Designing a minibinder against the endonuclease VapC

How can a small protein cover a patch of aromatic and aliphatic side chains while also accommodating the acidic groups beside it? Burying nonpolar surface is generally favorable, but burying a carboxylate without a partner is costly. That is the problem posed by this largely helical site on the tRNA(fMet)-specific endonuclease VapC from Methanobrevibacter.

Target sequence: MIFLETSFIINFHVLKIQNHERSKEIWEDIEDKEMAISEMVIYETLTVLRKLNQNNKKLKEVHDFLVNSQNIKVFEDVIYYEKALKETFINPVGFFDNLSHVVMLANSIKEIASFDKDFDIFEDIKRIY

Starting binder, 63 residues: QTLAERFEGNLSPELAVVFYRRALAKGVFDREIAEELAAGFKESDNPDYQEIARLIEEYLARQ

Structure prediction before any mutation:
Amino acid sequence: MIFLETSFIINFHVLKIQNHERSKEIWEDIEDKEMAISEMVIYETLTVLRKLNQNNKKLKEVHDFLVNSQNIKVFEDVIYYEKALKETFINPVGFFDNLSHVVMLANSIKEIASFDKDFDIFEDIKRIY
Amino acid sequence: QTLAERFEGNLSPELAVVFYRRALAKGVFDREIAEELAAGFKESDNPDYQEIARLIEEYLARQ
Repeated sequence: MIFLETSFIINFHVLKIQNHERSKEIWEDIEDKEMAISEMVIYETLTVLRKLNQNNKKLKEVHDFLVNSQNIKVFEDVIYYEKALKETFINPVGFFDNLSHVVMLANSIKEIASFDKDFDIFEDIKRIY
Repeated sequence: QTLAERFEGNLSPELAVVFYRRALAKGVFDREIAEELAAGFKESDNPDYQEIARLIEEYLARQ
């Protein structure tokens, strides 16, 4: 199972940004596997798409891709608040990265599709980029 | 460094409001942590962090 981080999702769905072509290559390798997101990934993705001036049709398309794809599972995240906060006191990355890491560990997810190098601090997961 | 300052890291203020609304609805905070978070967010000039502090204070008042 592969966790999809917001930077991967944005680069996959938005043309003419730096990692769009690379994200398509990654998708070809992973599209037939079980994939995972947290609930906050949905909110963050839509917020970033809005800030990138994407129209409502694009926002709905990406939303429906995330929630309606049969091989993408949406995991609850707020229940891990205390664990993520404890990690945030231990390591140099922010709360949301630690929350994603805790969701991955709690669900035995060891791979993350992400262009965010901050995830490299987590020795128990592998970043696909 | 306060709990609130540690939380501010890499989540935009508007997304932090979303996270806290969802977390408060689930009742995931113990009282002492919630009091510390509210105090920390209340010190910020950011209107979203002030909204988080207000939401936590309302939650605590109803417990």

Every structure and binding verdict here comes from computation rather than experiment. The starting binder meets the target through its first two helices and the loop after each. Each variant is made from, and compared with, the best design so far, called the incumbent. Substitutions always refer to the binder.

Q: Should Y20V go into the affinity-maturation round?

A: No; it is predicted to undermine binding. Binder Tyr20, in helix 2, only grazes target Tyr81, and valine makes no lasting contact. Elsewhere, binder Val28 gains packing, but binder Asn10 loses its hydrogen bond to the backbone of target Phe95. The ring may help position its neighbors. The starting design remains the incumbent.

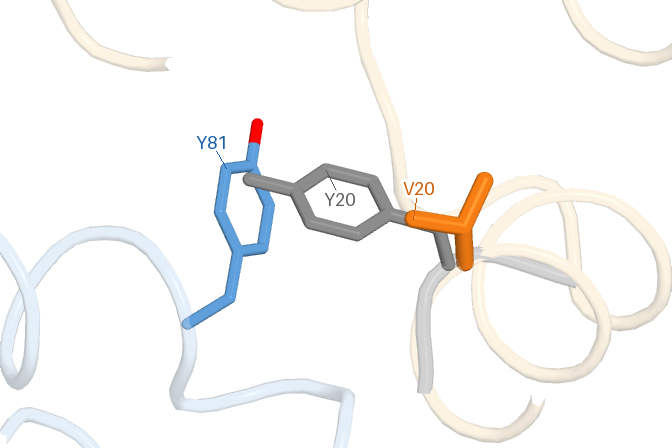
Y20V beside target Tyr81, with the old side chain in gray, the new one in orange and the target in blue. Only one of the repeated predictions is pictured each time, with dashes for its possible hydrogen bonds; the text counts only contacts that most of the models share.

Q: How would L15I change the interaction with the target?

A: It would be expected to weaken it. In helix 2, binder Leu15 lies against target Met40, Tyr43, Glu44 and Thr47, whereas isoleucine reaches only Glu44 and Thr47. The isomers are similarly hydrophobic, so branching next to the backbone probably suits this surface less well. Leucine stays.

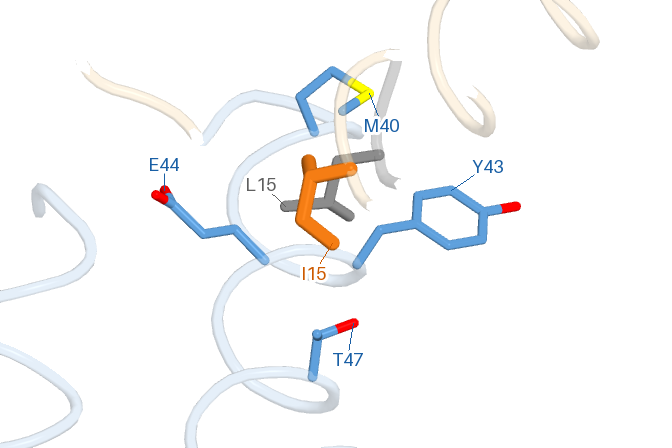
L15I with target Met40, Tyr43, Glu44 and Thr47.

Q: Do R6F, R22Y and V28L together strengthen binding?

A: No, predicted binding gets much weaker. In the incumbent, binder Arg6 in helix 1 hydrogen-bonds to the backbone of target Thr88, and binder Arg22 in helix 2 forms salt bridges with target Glu39 and Asp77. The binder's loop residue Val28 only skims the surface. The variant cannot be placed reliably, so its contacts are unknown, but lost charge pairing is a plausible cause.

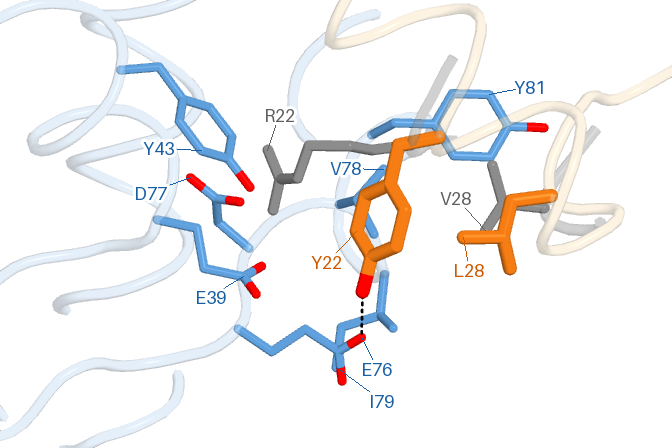
R22Y and V28L near target Glu39, Tyr43, Asp77, Val78 and Tyr81.

Q: Would you keep the variant with R6W, L15V and V18L, or drop it?

A: Drop it; modelled binding suffers badly. It replaces binder Arg6 with a bulky ring, shortens binder Leu15 and enlarges binder Val18, which rests on target Tyr43 from helix 2. No dependable complex emerges. Valine branches early, as isoleucine does, and may repeat the problem at position 15, though the blame cannot be apportioned.

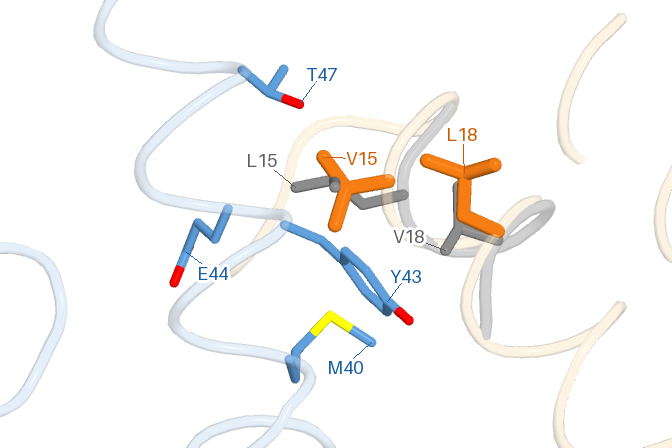
L15V and V18L with target Met40, Tyr43, Glu44 and Thr47.

Q: Say whether combining N10S, V18I and D30K hurts or helps binding.

A: It helps, by prediction, and this variant becomes the incumbent. In the binder's first loop, Ser10 keeps asparagine's hydrogen bonds to the backbone of target Phe95 and Phe96 and adds packing against Phe96. Binder Ile18 meets target Tyr43 as valine did. In the next loop, where Asp30 had no stable partner, binder Lys30 forms a salt bridge with target Glu82. That charge reversal suits an acidic surface, but any of the three substitutions could contribute.

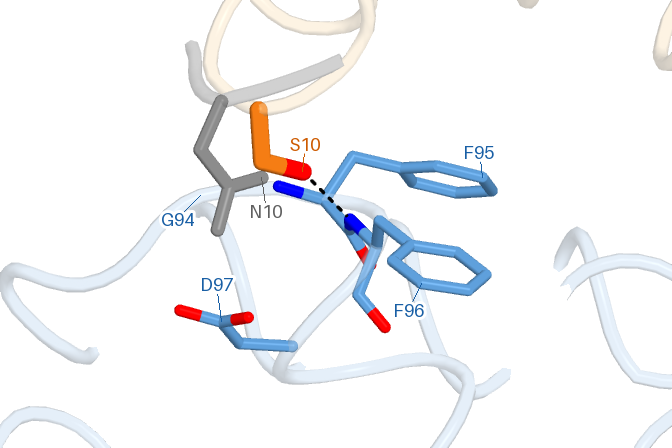
N10S beside target Gly94, Phe95, Phe96 and Asp97.

Q: Should E14K and F19Y go forward together into affinity maturation?

A: No; the pair is predicted to weaken binding. In helix 2, binder Glu14 brushes target Thr47, while lysine finds no regular partner. Binder Phe19 sits among target Met40, Val78, Tyr81, Phe95 and Leu99. Tyrosine keeps these neighbors and adds hydrogen bonds to the backbone of target Asp77 and Tyr81, yet binder Ser10 loses its hold on target Phe96. Accommodating the hydroxyl may cost more than those bonds repay, although E14K could also be responsible.

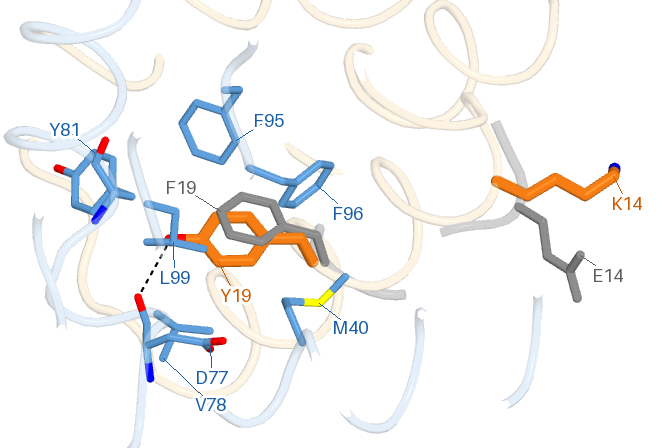
F19Y and E14K, with target residues including Met40, Asp77, Tyr81, Phe95 and Leu99.

Q: How would E8M change the interaction with the target?

A: It would strengthen it, according to the prediction, so Met8 joins the incumbent. Neither glutamate nor methionine at this helix 1 position touches the target consistently, and the contacts do not explain the gain.

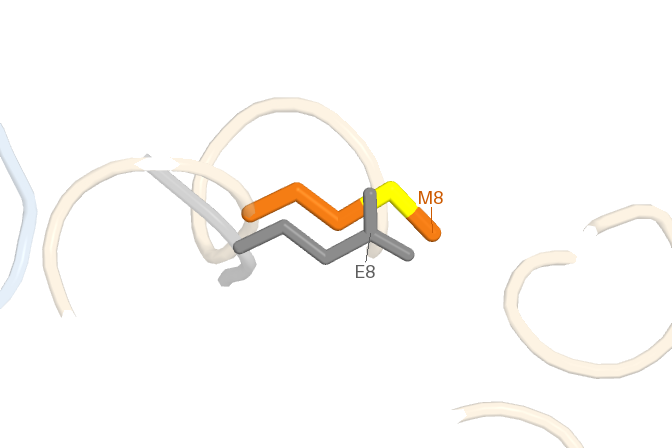
E8M, with no target residue near enough to be drawn.

Q: Does the combination of F19Q, R22I and L37A strengthen binding?

A: No, computed binding falls sharply, and no trustworthy bound arrangement is found. Glutamine puts a polar amide where binder Phe19 fills a nonpolar pocket, and isoleucine cannot make the salt bridges of binder Arg22. Alanine trims binder Leu37, which leans on target Tyr81 from helix 3. Each change could plausibly do harm.

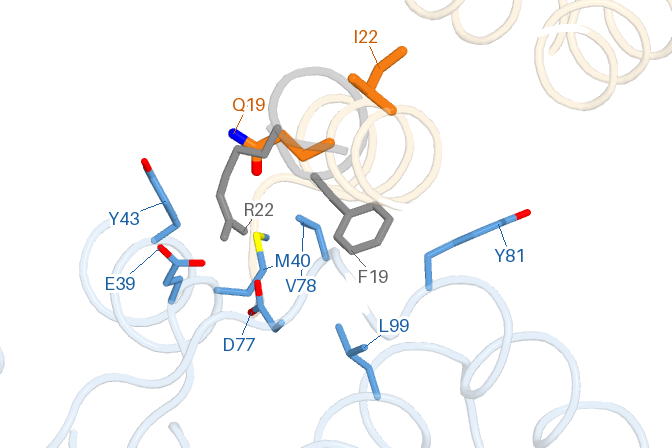
F19Q and R22I laid onto the earlier design's pose, near target Glu39, Met40, Asp77, Val78 and Leu99.

Q: Would you keep or drop the variant with Y20F and K42R?

A: Keep it as the new incumbent; predicted binding improves. Binder Phe20 gives up tyrosine's faint contact with target Tyr81, and position 42 in helix 3 engages the target neither before nor after. Binder Arg6 gains packing against target Leu85. Retaining a ring at position 20 may preserve support that valine could not give, but the contacts do not show which substitution helps.

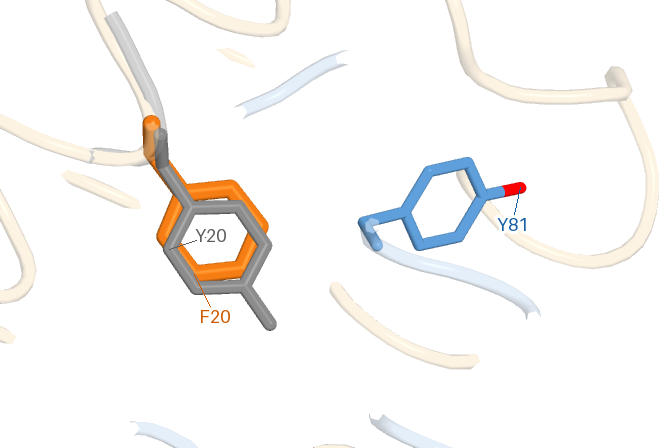
Y20F beside target Tyr81.

Q: Say whether F7L, F41Y and I52V together hurt or help binding.

A: They are predicted to hurt. In helix 1, binder Leu7 still meets target Leu85 and Phe95, as phenylalanine does. Positions 41 and 52, in helices 3 and 4, make no sustained target contact in either form. Binder Arg22 gains a hydrogen bond to target Tyr43, while binder Arg6 loses one to target Thr88 along with its packing against Leu85. Altered packing within the binder may be shifting the interface.

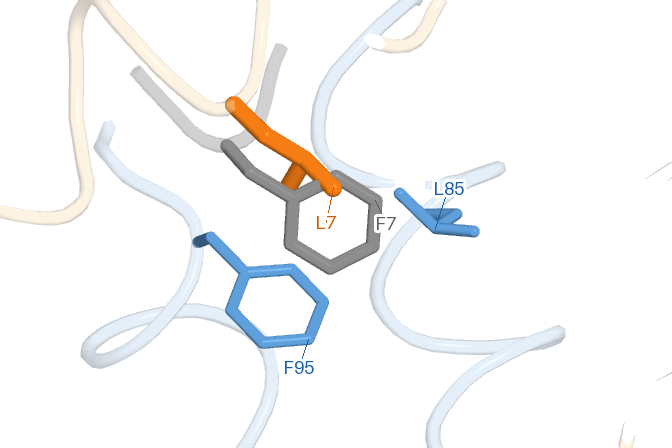
F7L with target Leu85 and Phe95.

Q: Should A23R go into the affinity-maturation round?

A: No; it is expected to undermine binding severely. Binder Ala23, in helix 2, sets its methyl group against target Val78. With arginine there is no reliable complex to inspect, but a long, charged side chain probably finds too little room there.

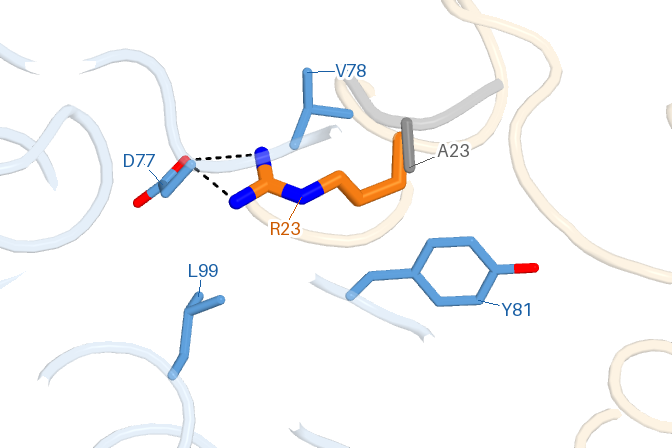
A23R near target Asp77, Val78, Tyr81 and Leu99.

Q: How would R6S, F7V and A23F together change the interaction?

A: They would weaken it greatly, by prediction, and the binder's placement becomes uncertain. Serine and valine shrink binder Arg6 and Phe7, which between them cover target Leu85, Thr88, Phe89 and Phe95. Phenylalanine adds bulk opposite target Val78. Lost coverage, crowding or both could be at work.

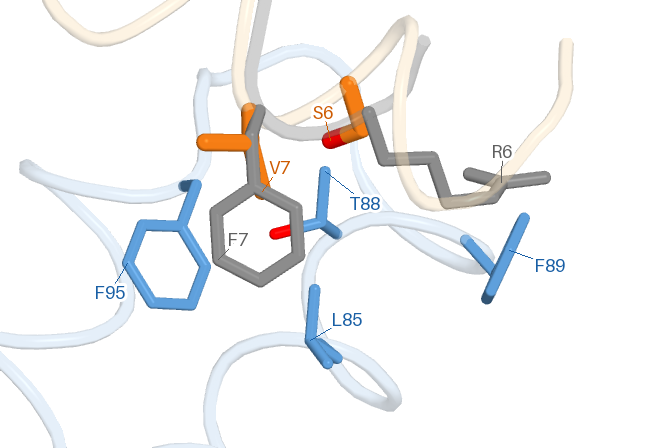
R6S and F7V with target Leu85, Thr88, Phe89 and Phe95.

Q: Does A23W strengthen binding to the target?

A: No, modelled binding gets far weaker. Where alanine touches only target Val78, tryptophan also reaches Tyr81, Phe95 and Leu99. However, binder Arg6 loses target Leu85 and a hydrogen bond to Thr88, and binder Ser10 loses target Gly94. Since arginine also fares badly here, size is the likely problem: a large side chain may gain contacts while unseating the rest of the binder.

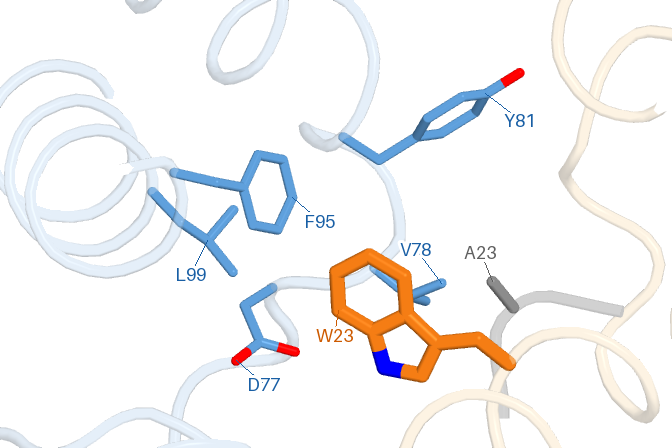
A23W among target Asp77, Val78, Tyr81, Phe95 and Leu99.

Q: Would you keep or drop the variant with I18E, R22Y and V28M?

A: Drop it; predicted binding suffers heavily, with no credible docked structure. In the incumbent, binder Ile18 lies on target Met40 and Tyr43, and binder Val28 on target Ile79 and Tyr81. Adding glutamate while removing binder Arg22 makes helix 2 more negative near target Glu39 and Asp77. Repulsion is a reasonable inference, though the longer methionine may matter too.

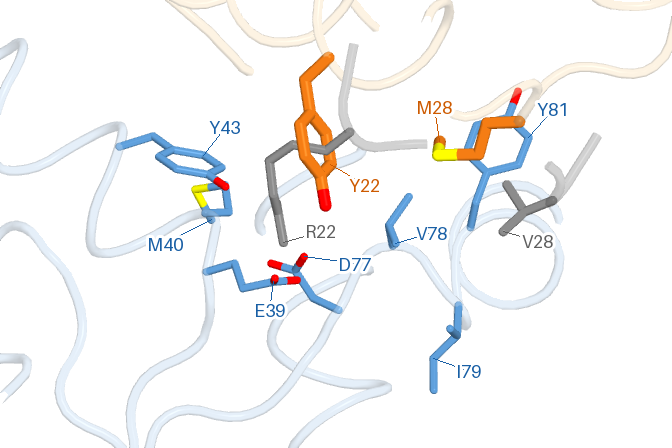
R22Y and V28M near target Glu39, Tyr43, Asp77, Ile79 and Tyr81.

Q: Say whether F7L with L11G hurts or helps binding.

A: Neither; computed binding stays about the same, and the incumbent stands. Binder Leu7 again retains target Leu85 and Phe95. Glycine removes the contact between binder Leu11, in the first loop, and target Phe96, but binder Leu15 and Phe19 now reach that ring. This may offset the loss, along with the hydrogen bonding given up by binder Arg6 and Ser10.

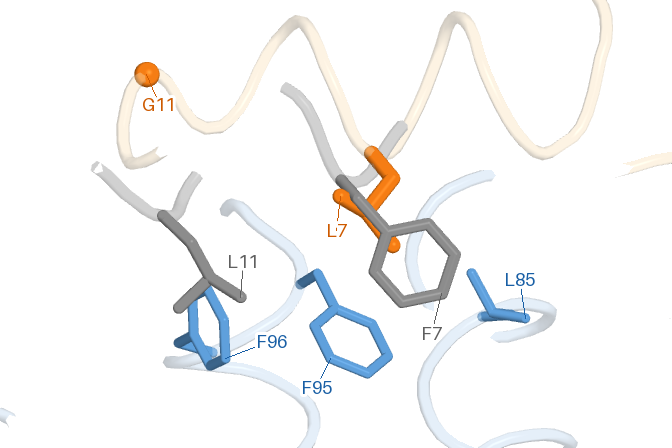
F7L and L11G with target Leu85, Phe95 and Phe96.

Q: Should L11G, A16N and A38L go into affinity maturation together?

A: Yes; they are predicted to boost binding, and the variant becomes the incumbent. Binder Gly11 has only a glancing contact with target Phe96, but binder Asn16 in helix 2 packs against that ring, which alanine did not. Binder Leu15 and Phe19 join it, although Phe19 lets go of target Tyr81. Position 38, in helix 3, has no persistent target contact before or after. Repacking around target Phe96 may explain the gain, but no substitution is tested alone.

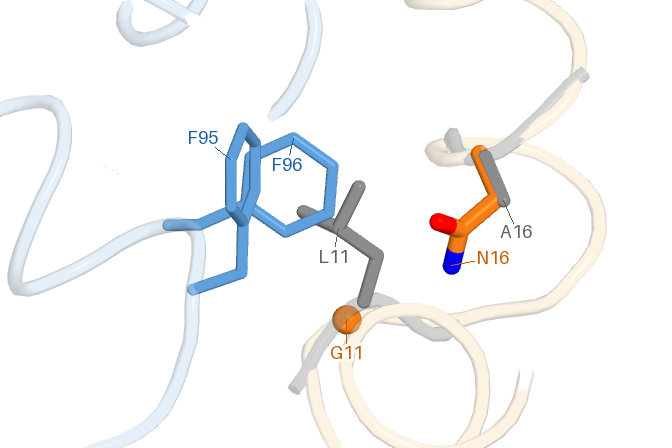
L11G and A16N beside target Phe95 and Phe96.

Q: Do I18F, F19I and V28I together strengthen binding?

A: No, binding is predicted to get much weaker. The variant enlarges binder Ile18 opposite target Tyr43 and removes the ring of binder Phe19 from its pocket. It also enlarges binder Val28, which now fits against target Val78, Ile79 and Tyr81. All the replacements are hydrophobic, which suggests a mismatch of shape, but the modelled complex is too uncertain to confirm it.

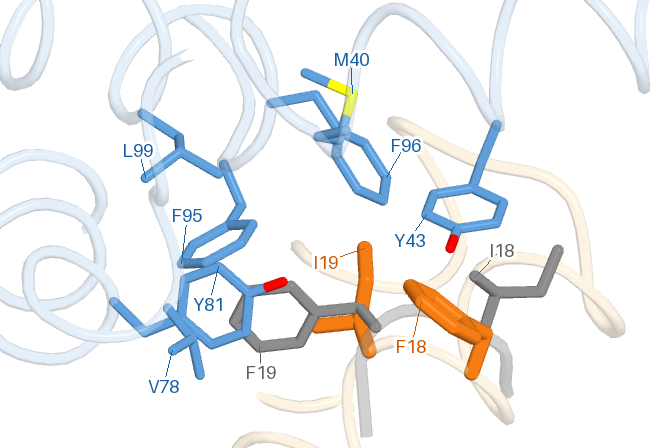
F19I and I18F near target Met40, Tyr43, Val78, Phe95, Phe96 and Leu99.

The best design overall carries E8M, N10S, L11G, A16N, V18I, Y20F, D30K, A38L and K42R. It is predicted to bind far better than the starting design, and its interface is modelled with confidence.

Final sequence: QTLAERFMGSGSPELNVIFFRRALAKGVFKREIAEELLAGFRESDNPDYQEIARLIEEYLARQ

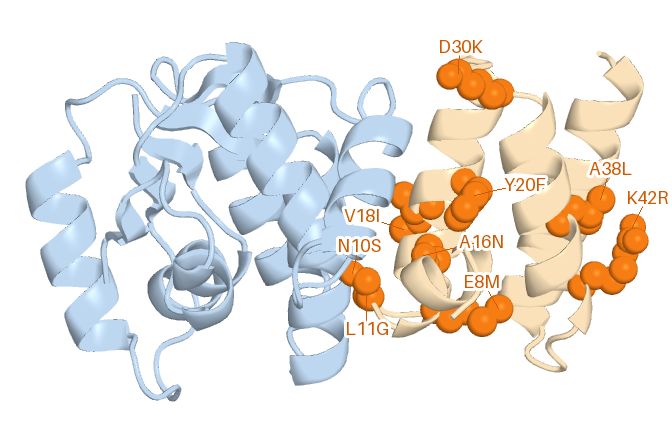
The whole final complex, with the target in pale blue, the binder in pale orange and the side chains that differ from the start as orange spheres.

For this target, the predictions favor a closely fitted nonpolar face on binder helix 2. That means leucine at 15 against target Met40 and Tyr43, isoleucine or valine at 18 against Tyr43, and phenylalanine at 19 among target Met40, Val78, Phe95, Phe96 and Leu99. Binder position 23 does best as a small alanine. On either side, binder Leu3 and Phe7 cover target Leu85, and binder Val28 and Phe29 cover target Tyr81.

Around this center, the predictions favor positive charges facing the target's acids: binder Arg22 for Glu39 and Asp77, binder Lys26 for Glu76, and binder Lys30 for Glu82. Binder Arg6 and Ser10 supply hydrogen bonds to the target backbone, and binder Gly11 and Asn16 accompany broader packing around target Phe96.

The clearest things to avoid, each seen in single substitutions, are bulk at binder position 23, isoleucine at 15 and valine at 20. Replacing binder Arg6, Phe19 or Arg22 is also disfavored, though that evidence comes only from combinations. The predictions reward shape and charge that fit the whole site more consistently than they reward extra contacts at one position.